# Designing a minibinder for a Flavobacteriales SIGNAL peptide protein

The target is the SIGNAL peptide protein of a Flavobacteriales bacterium: MKKMKKLFALTIGLFFSLITLAQSESDVILGDWYNQEKDAIIKIYKEDGKYHGKITWMLNPLDKNGNPKTDPLNPDESMQSRSRMGMIIMYNFEYNSDNEWDNGNIYDPKSGNEYSGTMTLTSKNHLNLRGYVGIPLFGRTSNWSRKLD

The starting binder: MKLKLIDSNGTKFKDIDGRNMELLAYFEAEDGRYDIAVALDLDAEDDPDEPNVEVKVAFKDSNGKIVDNTEEFELPVKDADAFIEALQ

All structures and outcomes here are computed predictions, and none is a laboratory measurement.

## The binder's sheet and the target's Ile135 and Phe138

Is predicted binding worse or better with alanine in place of the binder's Leu23? Much worse, and the starting design stays. Leu23, in the third strand, only grazes the target's Ile135 and Phe138, yet the variant has no reliable placement on the target. Such light contact hardly explains the loss, so leucine's bulk may also support the binder's fold.

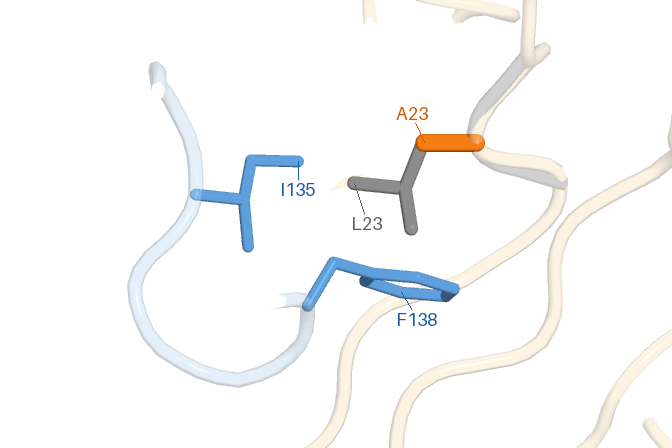
Alanine in place of Leu23 near the target's Ile135 and Phe138, with the old side chain gray, the new one orange and target residues blue. Throughout, dashed lines are the polar contacts of just the one model drawn; the text follows the consensus of the predictions, so the two can differ.

Is modelled binding tighter or looser with tyrosine in place of the binder's Phe13 and proline in place of Ala58? Far looser, with no convincing complex, so neither is kept. Phe13 lies against the target's Ile135 and Phe138, and Ala58 against Leu137. Tyrosine brings a hydroxyl to an oily patch, while proline removes a backbone NH from the fifth strand. Either could be responsible.

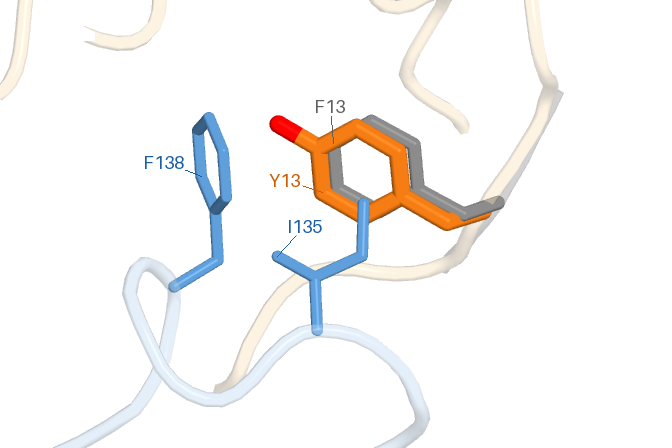
Tyrosine in place of Phe13, laid onto the earlier design's pose beside the target's Ile135 and Phe138.

## Around the target's Tyr115 and Arg140

Should tyrosine in place of the binder's Ile16 be carried forward? Yes; it improves predicted binding and gives the best design so far. Isoleucine in this loop rests against the target's Tyr115, Gly131, Gly139 and Arg140. Tyrosine keeps those contacts and adds a hydrogen bond involving the backbone with Tyr115. A broad ring and an extra polar link probably suit this spot, even though the binder's Lys65 slips off the target's Glu100.

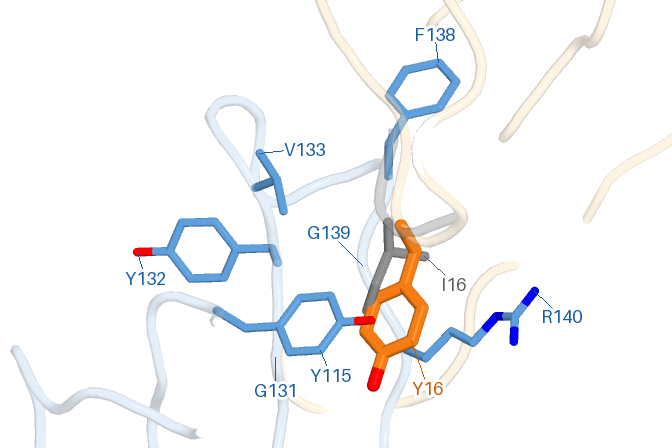
Tyrosine in place of Ile16 among target residues including Tyr115, Gly131, Gly139 and Arg140.

Could lysine in place of the binder's Asp17, glutamate in place of Asp35 and arginine in place of Ile66 boost predicted affinity? No, it falls sharply, the placement becomes uncertain, and all three are dropped. Asp17 forms a salt bridge with the target's Arg140, Asp35 skims Leu137, and Ile66 sits against Arg130, Pro136 and Leu137. The step puts positive charges where two target arginines lie, so repulsion is plausible, though no substitution is isolated.

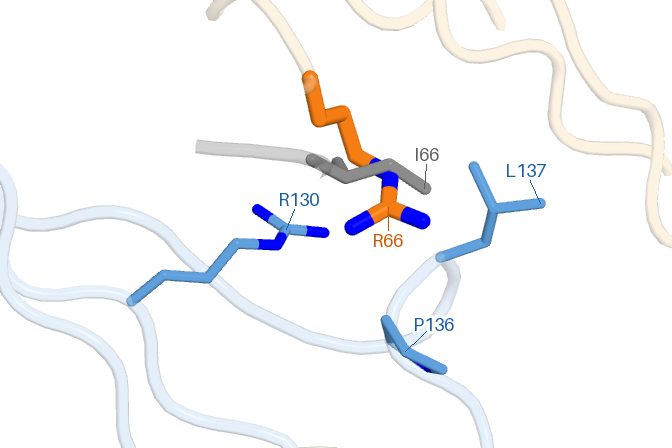
Arginine in place of Ile66 with the target's Arg130, Pro136 and Leu137.

## The target's Leu137 and acidic patch

Is predicted binding worse or better with isoleucine in place of the binder's Tyr26, proline in place of Ala58 and serine in place of Asn63? Far worse; no dependable complex forms, and the step is discarded. Tyr26 and Ala58 meet the target's Leu137, while Asn63 hydrogen-bonds to Asp98 and Glu100, which a shorter serine might not reach. Proline at 58 now features in two large losses, making strand disruption a suspect, though it never appears alone.

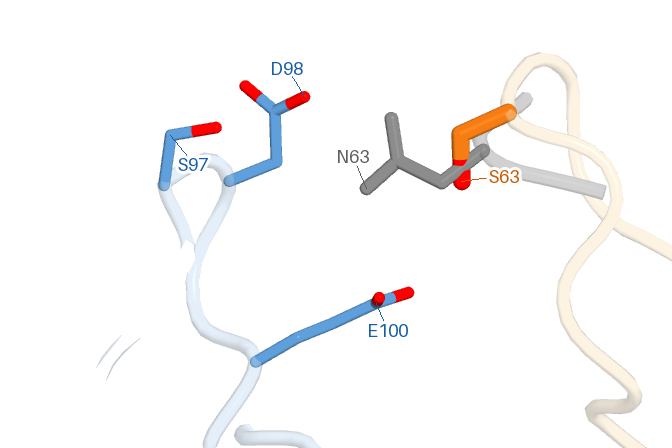
Serine in place of Asn63, laid onto the earlier design's pose with the target's Ser97, Asp98 and Glu100.

Is modelled binding tighter or looser with arginine in place of the binder's Lys56, threonine in place of Asp61 and arginine in place of Asn69? Tighter, and all three join the best design so far. Arg56 retains lysine's contact with the target's Leu137 and Phe138 and adds hydrogen bonds to the backbone of Leu137 and Gly139, although it nears the like-charged Arg130. Thr61 replaces an acid close to the target's Glu100 with a hydrogen bond to it. Arg69 gives up asparagine's bond to the target's Thr141 backbone.

Nearby, the binder's Ser62 and Asn63 gain bonds to the target's Asp98 and Ser97, respectively, while its Lys65 loses a salt bridge to the target's Asp102. Less acid repulsion and the new bonds probably outweigh the losses, but the credit cannot be divided.

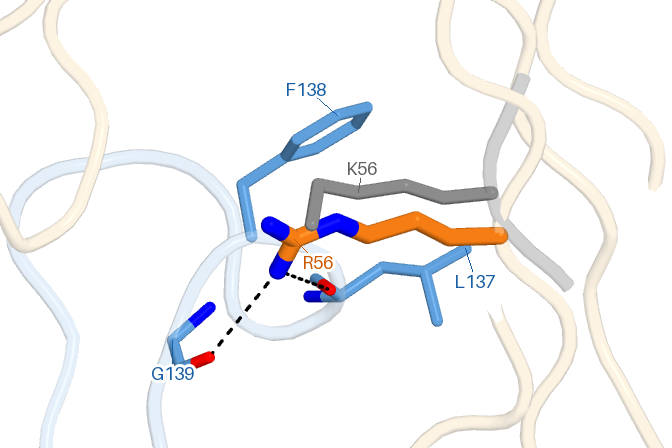
Arginine in place of Lys56 beside the target's Leu137, Phe138 and Gly139.

Should lysine in place of the binder's Ser62 and valine in place of Ile66 be carried forward? They seem optional; predicted binding is about level, and the best design so far stands. Lys62 loses serine's hydrogen bond to the target's Asp98, and the smaller Val66 keeps Arg130 and Pro136 but leaves Leu137. The binder's Asp35 and Ala58 settle against that leucine and its Met21 reaches the target's Phe138, perhaps compensating.

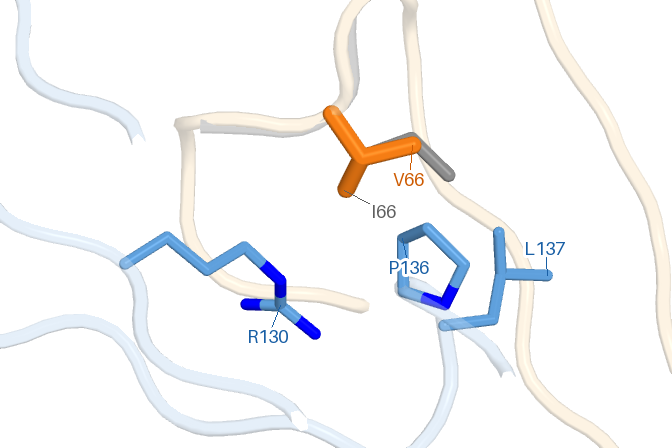
Valine in place of Ile66 with the target's Arg130, Pro136 and Leu137.

## The binder's helix

Could glutamate in place of the binder's Asp81 boost predicted affinity? No, it stays about the same, and aspartate remains. Neither acid makes lasting contact with the target from this helix. The binder's Arg56 loses its bond to the target's Gly139, which suggests that bond matters little.

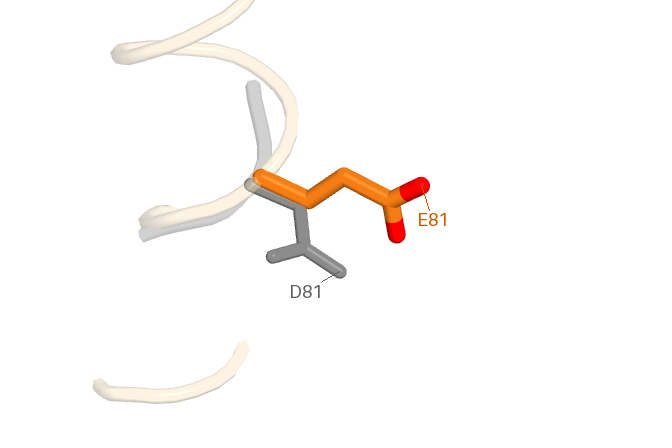
Glutamate in place of Asp81, with no target residue close enough to be drawn.

## Around the target's Phe138 and Asp102

Is predicted binding worse or better with arginine in place of the binder's Phe13, phenylalanine in place of Leu23 and arginine in place of Lys65? Much worse, with no trustworthy placement, so none is kept. Phe13 and Leu23 both touch the target's Ile135, and Lys65 lies across Glu100, Asp102 and Thr118. Arginine at 65 preserves the charge, so a new charge at 13 or crowding at 23 seems the likelier cause.

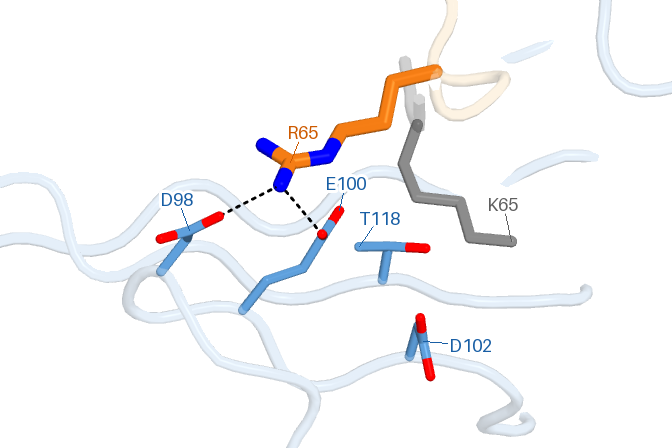
Arginine in place of Lys65 with the target's Asp98, Glu100, Asp102 and Thr118.

Is modelled binding tighter or looser with glycine in place of the binder's Ala39 and isoleucine in place of Lys65? Far looser; the binder finds no settled position, and both are dropped. Glycine removes the methyl group touching the target's Phe138 and may slacken the fourth strand. Isoleucine removes a positive charge beside the target's Glu100 and Asp102. Both could contribute.

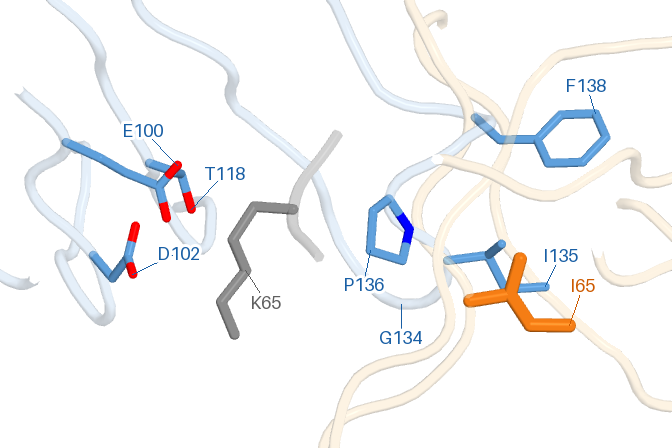
Isoleucine in place of Lys65, laid onto the earlier design's pose, with target residues including Glu100, Asp102, Thr118 and Phe138.

Should proline in place of the binder's Ala39 be carried forward? No; it greatly weakens predicted binding. Proline still touches the target's Phe138, but its neighbors shift. The binder's Phe13 leaves the target's Ile135, its Tyr26 moves from Leu137 to Ile135, and its Tyr16 loses a backbone bond to Phe138. Like glycine, proline is a poor strand former, so this position probably needs a regular backbone as well as contact.

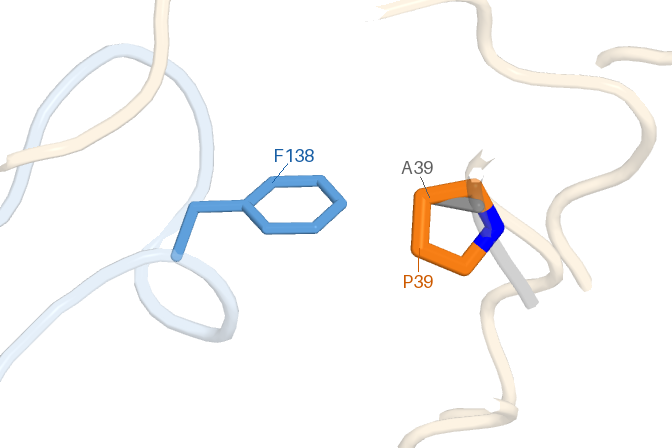
Proline in place of Ala39 beside the target's Phe138.

Could isoleucine in place of the binder's Phe13 and lysine in place of Phe59 boost predicted affinity? Yes, it rises, and both enter the best design so far. Ile13 meets the target's Ile135 and Phe138 just as phenylalanine does, and neither residue at 59 steadily touches the target. Farther off, the binder's Arg69 gains a hydrogen bond to the target's Gln36 and closer contact with Thr141. The contacts at the substituted positions do not explain the gain, though a branched, nonpolar side chain may fit the strand well at 13.

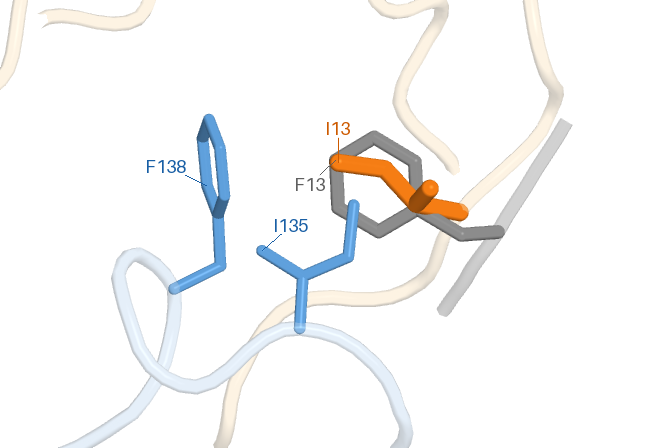
Isoleucine in place of Phe13 against the target's Ile135 and Phe138.

## The target's strands and Leu137 loop

Is predicted binding worse or better with threonine in place of the binder's Asp15, leucine in place of Ile66 and methionine in place of Arg69? Far worse, and the step is discarded. Thr15 moves closer to the target's Phe138, but Leu66 loses Arg130, and Met69 gives up both Gln36 and Thr141. The salt bridge from the binder's Asp17 to the target's Arg140 also breaks. These combined losses probably outweigh the added contact.

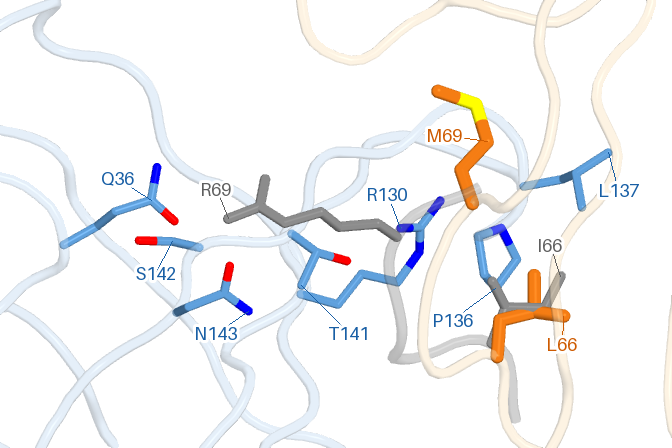
Leucine in place of Ile66 and methionine in place of Arg69, with target residues including Gln36, Arg130, Leu137 and Thr141.

Is modelled binding tighter or looser with histidine in place of the binder's Tyr26 and isoleucine in place of Val67? Looser, so neither is kept. The smaller histidine only brushes the target's Leu137, where tyrosine fits snugly. Ile67 keeps valine's contacts with the target's Thr118, Met119, Thr120 and Asn128 and adds Glu100. However, the binder's Asp68 loses a backbone bond to the target's Thr141, and its Thr70 leaves Leu137. A poorer fit at 26 or a nudged loop could account for the drop.

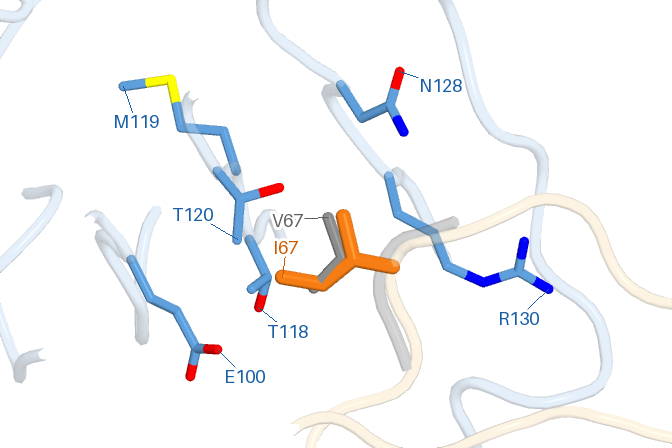
Isoleucine in place of Val67 among target residues including Glu100, Thr118, Met119, Thr120 and Asn128.

Should asparagine in place of the binder's Asp15, tryptophan in place of Asp35 and tyrosine in place of Arg56 be carried forward? No; predicted binding suffers badly and no clear complex emerges. Asp15 and Asp35 only graze the target's Phe138 and Leu137, respectively, whereas Arg56 lies against both and bonds to the Leu137 backbone. Two bulky rings may crowd this target loop and cost that bond.

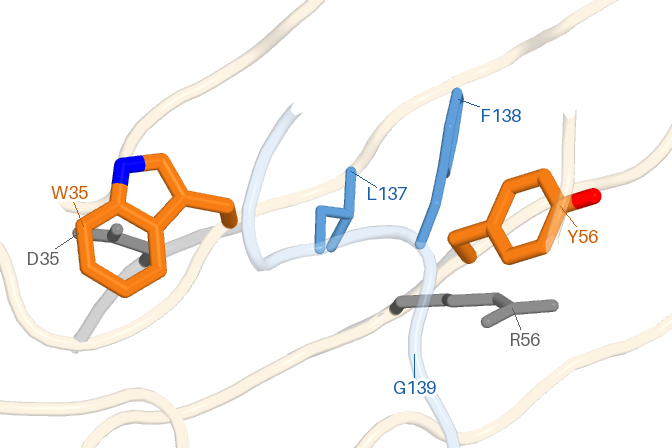
Tyrosine in place of Arg56 and tryptophan in place of Asp35 near the target's Leu137, Phe138 and Gly139.

Could valine in place of the binder's Ile36 and methionine in place of Ile66 boost predicted affinity? No, it drops steeply, and both are set aside. Either residue at 36 merely skims the target's Leu137. Met66 abandons the target's Arg130, Pro136 and Leu137 for Glu100, Asp102 and Thr118, while the binder's Ser62 and Asn63 lose bonds to the target's Asp98 and the Ser97 backbone. The binder's loop appears to rearrange without a branched anchor at 66.

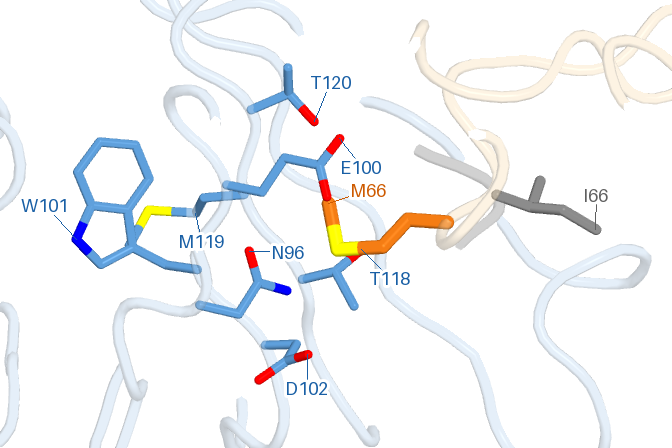
Methionine in place of Ile66 with target residues including Glu100, Asp102 and Thr118.

## What this target wants from a binder

The best design overall carries Ile13, Tyr16, Arg56, Lys59, Thr61 and Arg69. It is predicted to bind far better than the start, with a confidently modelled interface.

Its sequence: MKLKLIDSNGTKIKDYDGRNMELLAYFEAEDGRYDIAVALDLDAEDDPDEPNVEVRVAKKTSNGKIVDRTEEFELPVKDADAFIEALQ

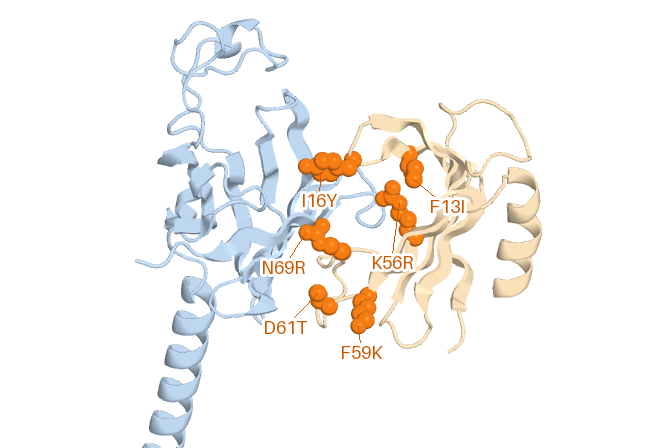
The whole final complex, with the target pale blue, the binder pale orange and side chains that differ from the start as orange spheres.

The predictions favor a largely nonpolar cradle for the target's Ile135, Leu137 and Phe138. The binder builds it from Ile13, Leu23, Tyr26 and the small Ala37 and Ala39, with Arg56 adding a bond to the target's backbone. Next to it, they favor tyrosine at binder position 16 against the target's Tyr115, and an acid at 17 facing Arg140.

Over the target's Asp98 and Glu100, the favored binder residues are neutral hydrogen-bonders (Thr61, Ser62 and Asn63), with Lys65 alongside. At binder position 66, a beta-branched side chain seems best: isoleucine and valine appear in comparable designs, while leucine, methionine and arginine appear only in much poorer ones. The binder's Val67, Asp68 and Arg69 complete the grip on the target's Thr120, Asn128, Thr141 and Gln36.

The clearest things to avoid are shrinking the binder's Leu23 to alanine and putting proline at 39. Combined substitutions also caution against proline or glycine in the contacting strands, large rings at 35 and 56, and positive charge at 13, 17 or 66.